Q: What surface does this minibinder cover on its target, an OTU domain-containing protein from Strongyloidea?

Target, possibly one domain of the protein: MKKTAKSGNKQKQKETNAEIERLEREQALRHEREIAELKSQRGLDIVDIPPDGDCLYNAVANQLSRIKGFEQVCHLRRAAKYIREHKDDFIPFLESDDPLDEFEFEKYCHGVENESKDGGVWGGEPELNALSQSLERSIEVCNFAGFQYLIFGEQFNKTKPLIIVYHRHAYQLGAHYNSTAIRATS

Starting binder: MDFDELQFLIDLFFPRNPEKGRQYQRLIARARARGGSLPAAARRLRRRMSPRAFRRLMRYYRRDA

Modelled complex:
């Protein structure tokens, strides 16, 4: 006598749903702890950014929206311009074992300066560096695993940095970026 | 710096080259599982990573130790 595939699939689906619920609860608790620590240690509130492939750039846009003189800045276009002008500084993070040809490099730059319609391409250090340099402004990335800060564009130290938050493992296998705002006095 | 921080840097540096990112993560995870030291893992990364990429990674490796 064989157990039916339907019986096995129902049991696996039930176990999968239970694991998803557990992971969601763990994520919620982690976010609450991160929020509390940011408020207590830095006097900042987290400003939620939609969890999509543009979240890094949208977190930066949120920061720029509160800085006089940057309300009209197209930061995506500035970052892409910087990358095209400094290609050798970016190739090491783009190439596999084969050299990156001009078509592939331009495809990367195009992806930076345009919204992602596929929703699957996250930014990282190369793009944060390009944003910091092209905006001529420091970017501080708060990482709550170990209470660490990464500062991009340290030389731009005469103005306040843009401050965003990195959530490791926040959404499935991808990273997520949120913005911050100075906590209102209560 | 600890192994979690080094793995965080790899995730941050190579989202656009996930094959290389995974290669470096496996290297770090193996060193960690063997009880190896963080400097030894960093030296192994240096042998695999382009010099320019490794130099940028090292700006953060020793920062605010």
């Amino acid at each position: 006598m064989k157990k039916t595939a339907k019986s096995g699939n129902k049991q696996k689906q039930k176990e999968t749903n239970a694991e998803i619920e557990r992971l969601e609860r763990e994520q919620a608790l982690r976010h609450e702890r991160e929020i509390a620590e940011l408020k207590s240690q830095r006097g900042l509130d987290i400003v939620d950014i939609p969890p999509d492939g543009d979240c890094l750039y949208n977190a930066v846009a949120n920061q720029l929206s509160r800085i006089k003189g940057f309300e009209q800045v197209c930061h995506l276009r500035r970052a892409a311009k910087y990358i095209r002008e400094h290609k050798d500084d970016f190739i090491p993070f783009l190439e596999s074992d084969d050299p990156l040809d001009e078509f592939e490099f331009e495809k990367y730059c195009h992806g930076v300066e345009n919204e992602s319609k596929d929703g699957g391409v996250w930014g990282g250090e190369p793009e944060l560096n390009a944003l910091s340099q092209s905006l001529e402004r420091s970017i501080e990335v708060c990482n709550f695993a170990g209470f660490q800060y990464l500062i991009f564009g340290e030389q731009f130290n005469k103005t306040k940095p843009l401050i965003i938050v990195y959530h490791r493992h926040a959404y499935q296998l991808g990273a997520h970026y949120n913005s911050t705002a100075i906590r209102a006095t209560s | 710096m600890d192994f979690d921080e080094l793995q965080f840097l790899i995730d941050l540096f190579f989202p656009r080259n996930p094959e290389k990112g995974r290669q470096y993560q496996r290297l770090i995870a193996r060193a960690r599982a063997r009880g190896g030291s963080l400097p030894a893992a960093a030296r192994r990364l240096r042998r695999r990573m382009s010099p320019r990429a490794f130099r940028r990674l090292m700006r953060y490796y020793r920062r605010d130790a």

A: It covers a mixed patch, where the target's hydrophobic Phe93, Leu150 and Tyr166 lie among charged Asp89, Glu125, Glu127 and Arg168. The binder meets it mainly with helix 1, the following loop and helix 4. All structures and binding effects described here are computed rather than measured.

Q: What does K20R do in the binder's helix 2?

A: It is predicted to leave binding about the same. Arginine keeps the salt bridge to target Asp97 and adds a hydrogen bond to the Ser96 backbone, without evident benefit. The starting design remains the running best.

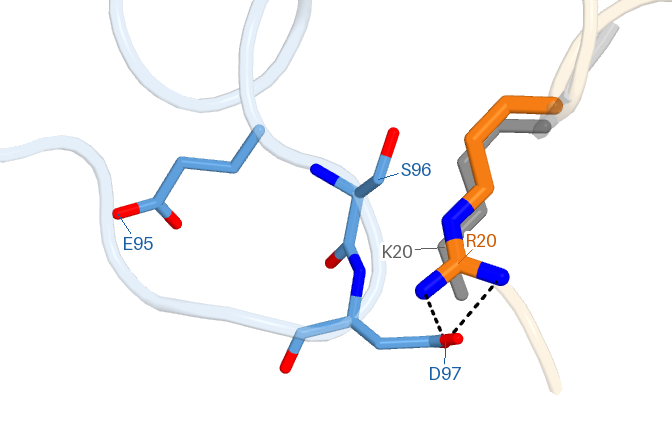
K20R beside target Glu95, Ser96 and Asp97, with the old side chain gray, the new one orange and target residues blue. Here and below, any dashes link polar atoms that lie close in one sampled model; some don't hold up in repeat predictions, and the text doesn't count them.

Q: And F13L, in helix 1?

A: This replacement is predicted to improve binding and is carried forward. Leucine touches target Phe93 and Glu125 just as phenylalanine does, so the smaller side chain may simply fit that space more comfortably.

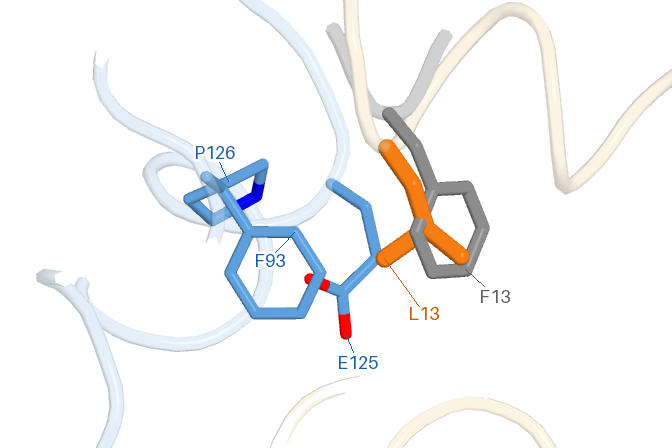
F13L with target Phe93, Glu125 and Pro126.

Q: How about L9K, L13F, R16Y and R52K together?

A: They are predicted to impair binding and are dropped. Binder Lys9 still meets target Leu150, but Tyr16 trades the salt bridge with target Glu127 for a hydrogen bond, and Lys52 keeps target Asp89 while losing Asp88 and Pro92. Restoring the binder's less favorable Phe13 probably contributes.

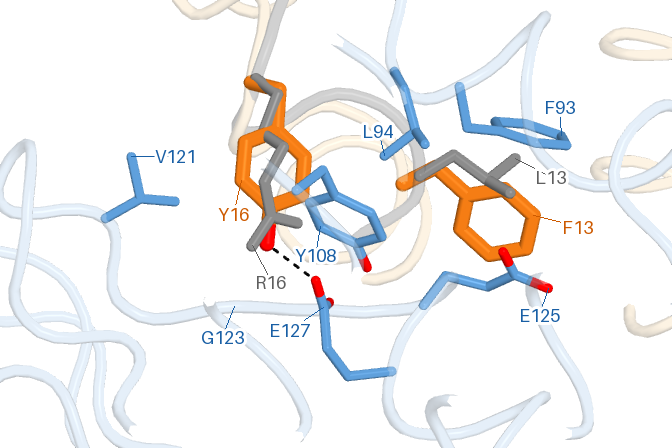
R16Y and L13F with target Phe93, Tyr108, Glu125 and Glu127.

Q: What comes of D4K, F8N, D11Y and L13V, all in helix 1?

A: The mutant is predicted to impair binding greatly. Binder Phe8 lies against target Asn143, Gln148, Leu150 and Tyr166, whereas asparagine reaches only Ala145. Binder Tyr11 gives up the salt bridge to target Arg168, Lys4 leaves target Gln148, and Val13 keeps leucine's partners. Lost aromatic packing and charge pairing are plausible causes, though neither is isolated.

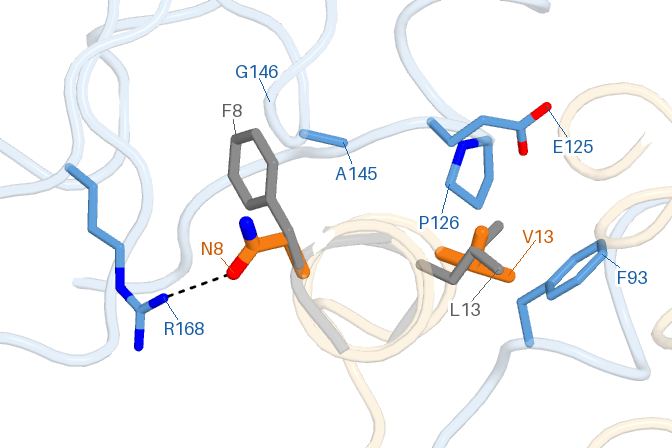
F8N and L13V with target Phe93, Glu125 and Ala145.

Q: What about R16H, in the binder's loop?

A: Binding is predicted to improve, making this the running best. Histidine stays against target Leu94 and Tyr108 and hydrogen-bonds to Glu127 in place of arginine's salt bridge. Neighboring binder Pro15 gains contact with target Gly123 and Gly124. A compact polar ring may suit this site better than a long charged chain.

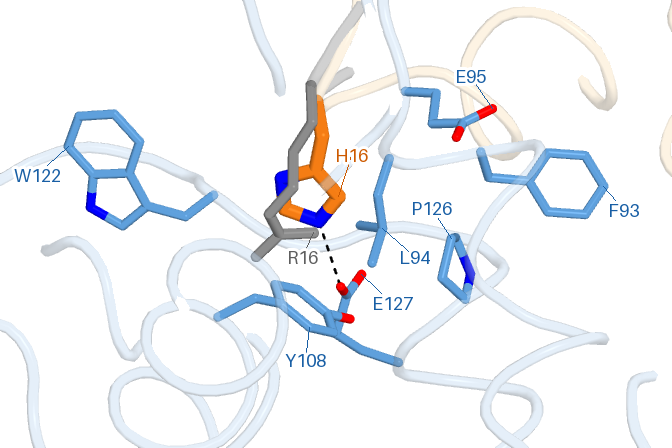
R16H with target Leu94, Tyr108, Trp122 and Glu127.

Q: How does the mutant with F8Y, L13F, K20R and R22W fare?

A: It is predicted to impair binding and is set aside. Binder Tyr8 keeps target Tyr166 but exchanges Asn143, Tyr149 and Leu150 for Ala145 and Arg168. Binder Arg20 engages target Ser96 and Asp97, while Trp22 finds no lasting partner. The shifted ring at position 8 or the return of Phe13 could be responsible.

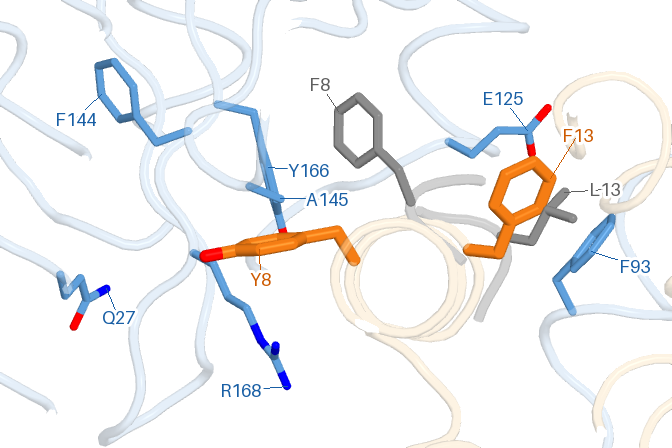
F8Y and L13F with target Phe93, Ala145, Tyr166 and Arg168.

Q: And D64L, in helix 4?

A: It is predicted to impair binding, so aspartate stays. Leucine reaches target Leu150 where aspartate has no stable contact, but binder Leu12 loses target Phe152 and binder Asp4 loses target Gln148. Those losses may outweigh the gain.

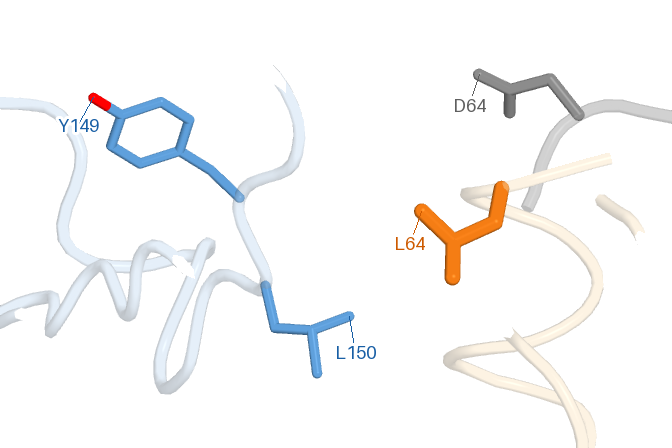
D64L with target Tyr149 and Leu150.

Q: What does L13I do?

A: Isoleucine is predicted to impair binding severely. It still touches target Phe93 and Glu125, although binder Arg52 loses its salt bridge to target Asp89. The contacts hardly explain so large an effect; branching next to the backbone may fit this helical position poorly.

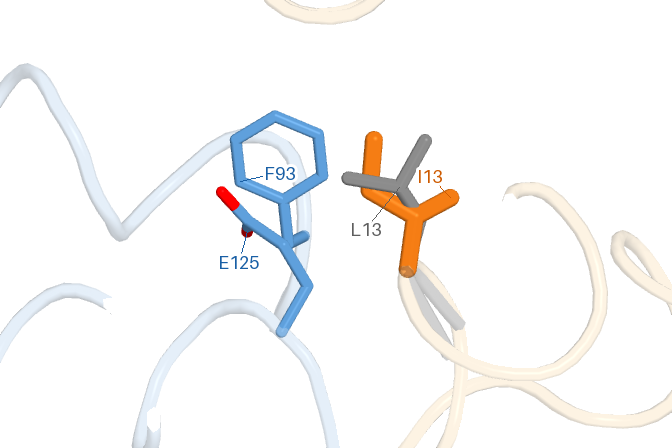
L13I with target Phe93 and Glu125.

Q: What happens with D11E, Y61F, R63Q and D64L?

A: Together they are predicted to improve binding, and all join the running best. The longer binder Glu11 keeps the salt bridge to target Arg168 and adds a hydrogen bond to Tyr166. In helix 4, Gln63 swaps a salt bridge with target Glu154 for hydrogen bonds to that residue and the Ile151 backbone. Binder Leu64 covers target Phe147 and Leu150, while binder Phe61 stays off the interface. No replacement can take sole credit, and since D64L alone is unfavorable, its effect may depend on the others.

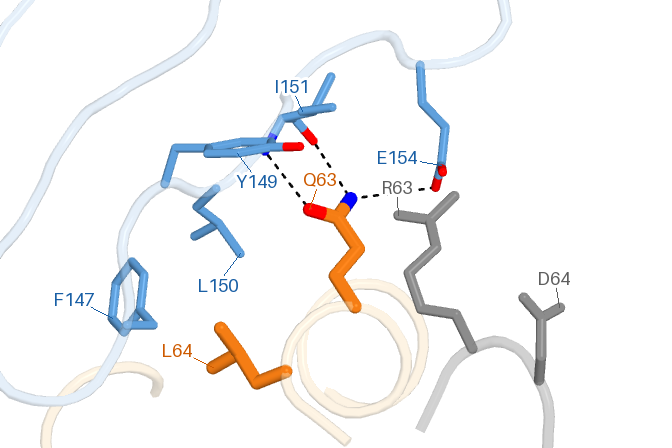
R63Q and D64L with target Phe147, Leu150, Ile151 and Glu154.

Q: How about F14M, in the loop?

A: This is predicted to impair binding sharply. Methionine still meets target Phe93, but the binder shifts, losing contacts with target Gly124, Pro126 and Asp88. The rigid phenylalanine ring may help hold the binder's orientation.

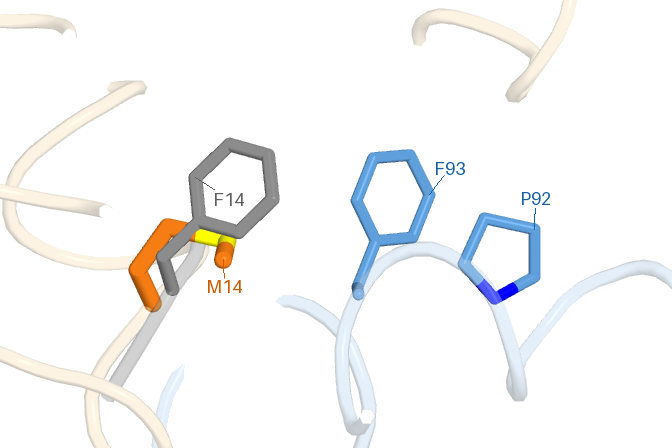
F14M with target Pro92 and Phe93.

Q: And next door, P15Q?

A: Glutamine is predicted to impair binding. It hydrogen-bonds to the backbone of target Gly123 but gives up proline's contact with Pro126. Proline's restraint on the loop may be worth more than the new bond.

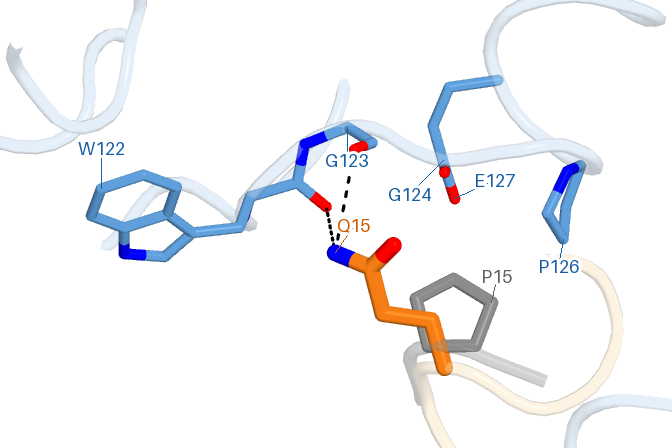
P15Q with target Gly123, Gly124 and Pro126.

Q: What about L13Y, N17S, A53Y and Y60V?

A: The combination is predicted to impair binding greatly. The mutant cannot be placed reliably on the target, so its contacts are unknown. In the running best, Leu13 and Ala53 both touch target Phe93, where tyrosines might crowd. The other replacements put at risk binder Asn17's hydrogen bond to target Glu95 and binder Tyr60's to target Glu125.

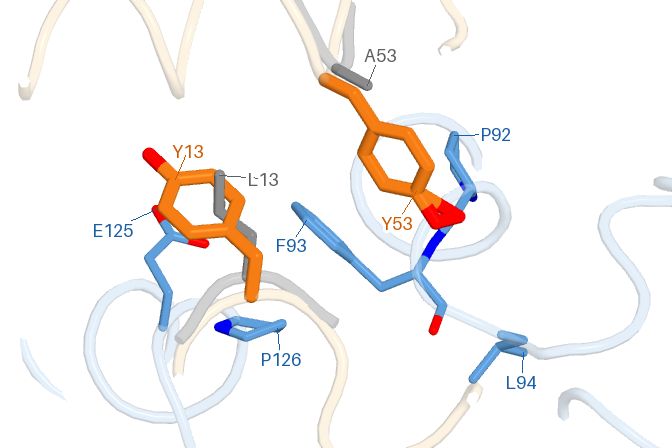
A53Y and L13Y with target Pro92, Phe93 and Glu125.

Q: What is the effect of R56V, in helix 4?

A: Predicted binding is essentially unchanged, and arginine stays. Valine keeps contact with target Phe93 but loses the salt bridge to Glu125 and the hydrogen bond to the Asp89 backbone, suggesting those polar links add little overall.

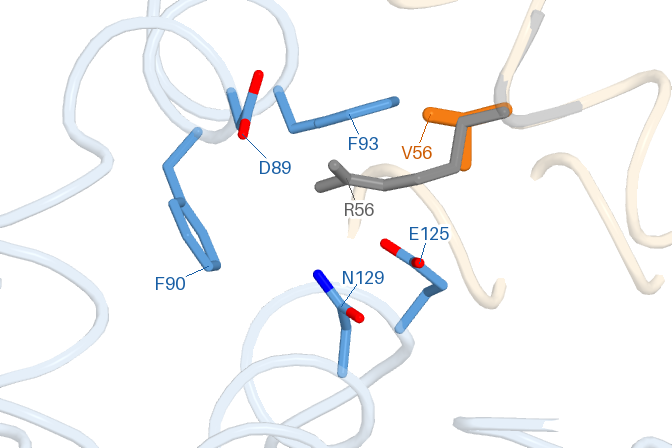
R56V with target Asp89, Phe93 and Glu125.

Q: And A42I, in helix 3?

A: It is predicted to make little difference and is not kept. Neither side chain makes sustained contact with the target.

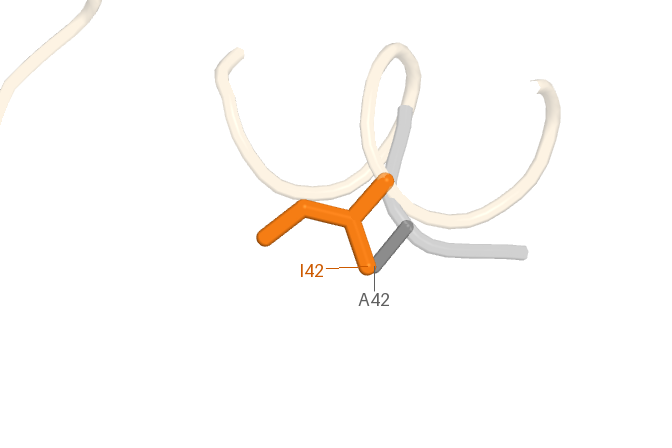
A42I, with no target residue close enough to draw.

Q: How do L13P, R52N, A53V and R59Q fare?

A: They are predicted to impair binding heavily. Binder Pro13 loses target Glu125, and binder Asn52 lacks the salt bridge to target Asp89. Val53 still touches target Phe93, while Gln59 gives up only a glancing contact with target Glu154. Proline may distort helix 1, though this mutant doesn't isolate it.

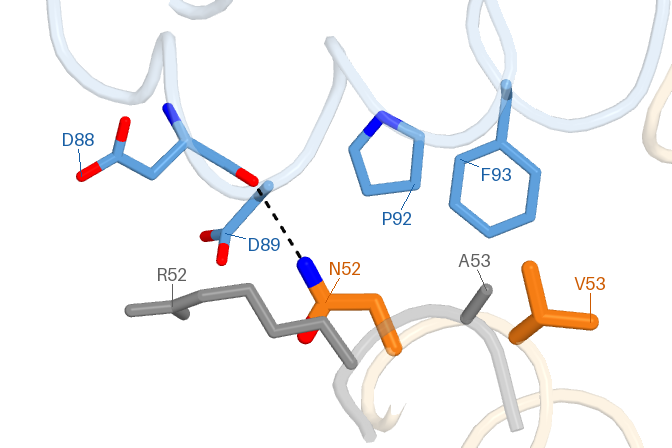
R52N and A53V with target Asp88, Asp89, Pro92 and Phe93.

Q: What does K20R do on the present running best?

A: Again, binding is predicted to stay about level, so lysine remains. Arginine exchanges a hydrogen bond to the backbone of target Glu95 for contact with Ser96 and a salt bridge to Asp97, apparently an even trade.

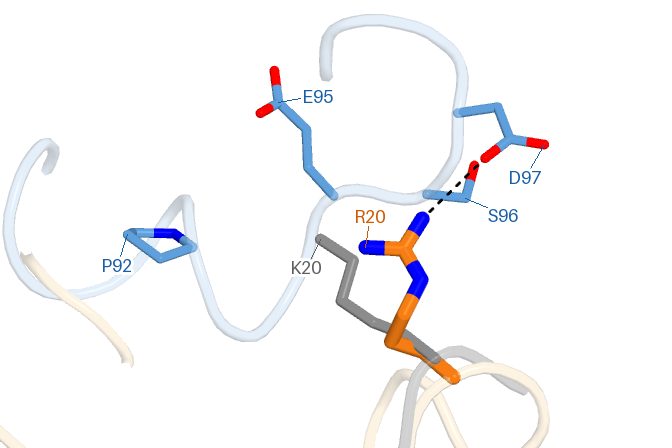
K20R with target Glu95, Ser96 and Asp97.

Q: What about A53F, R56S, Y60H and L64E, along helix 4?

A: This set is predicted to impair binding strongly. Binder His60 keeps the hydrogen bond to target Glu125 but loses Leu150, and binder Glu64 leaves target Phe147 and Leu150. Ser56 retains only target Phe93, while the bulkier Phe53 adds target Pro92. Uncovering the target's hydrophobic patch may be part of the cost.

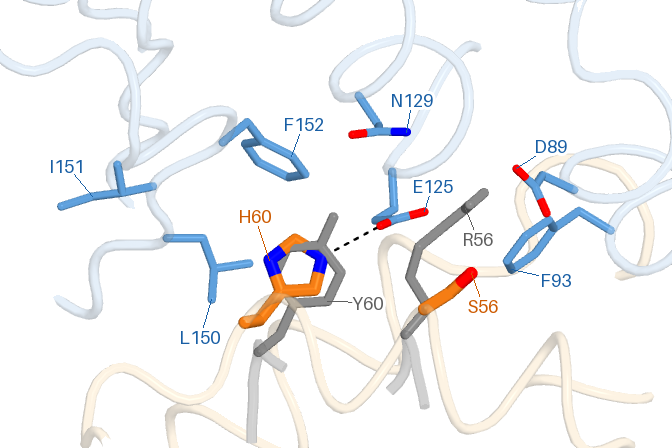
Y60H and R56S with target Phe93, Glu125, Leu150 and Phe152.

Q: And E5S, F14K, R52K and R56V?

A: These are predicted to impair binding by a wide margin. Binder Lys14 loses target Phe93, binder Lys52 loses the salt bridge to target Asp89, and Ser5 sheds only faint contacts. Since R56V alone changes little and F14M is very unfavorable, losing the ring at position 14 is a likely contributor.

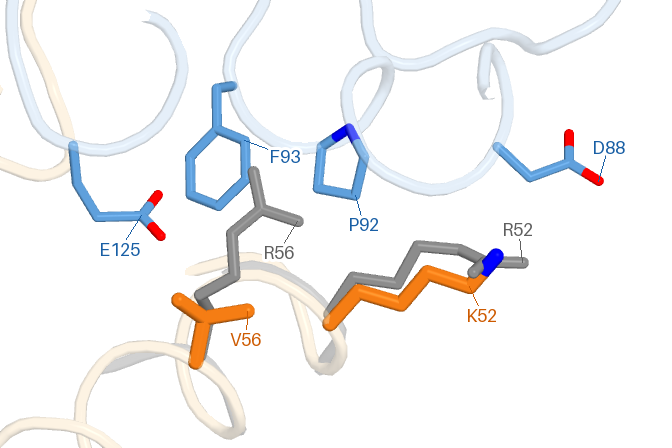
R56V and R52K with target Asp88, Pro92, Phe93 and Glu125.

Q: Which design comes out best overall?

A: The one carrying D11E, F13L, R16H, Y61F, R63Q and D64L. It is predicted to bind far better than the start, with a confidently modelled interface.

Its sequence: MDFDELQFLIELLFPHNPEKGRQYQRLIARARARGGSLPAAARRLRRRMSPRAFRRLMRYFRQLA

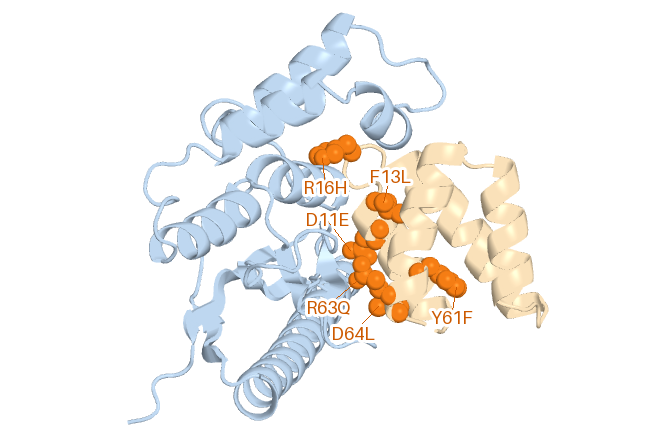
The final complex, with the target pale blue, the binder pale orange and side chains that differ from the start as orange spheres.

Q: What does this target want from a binder?

A: The predictions favor closely fitted hydrophobic side chains around target Phe93: leucine at binder position 13 rather than phenylalanine or isoleucine, and phenylalanine at 14. In the loop they favor Pro15, then His16 facing target Tyr108 and Glu127.

Less certainly, since the evidence comes from combined replacements, they favor binder Phe8 against target Tyr166, Glu11 beside target Arg168, Arg52 beside target Asp89, a small Ala53, and Tyr60, Gln63 and Leu64 over the strand bearing target Leu150. Binder positions 20, 42 and 56 tolerate the single replacements tried. The predictions argue against crowding target Phe93, loosening the loop, or giving up hydrophobic packing for a polar side chain.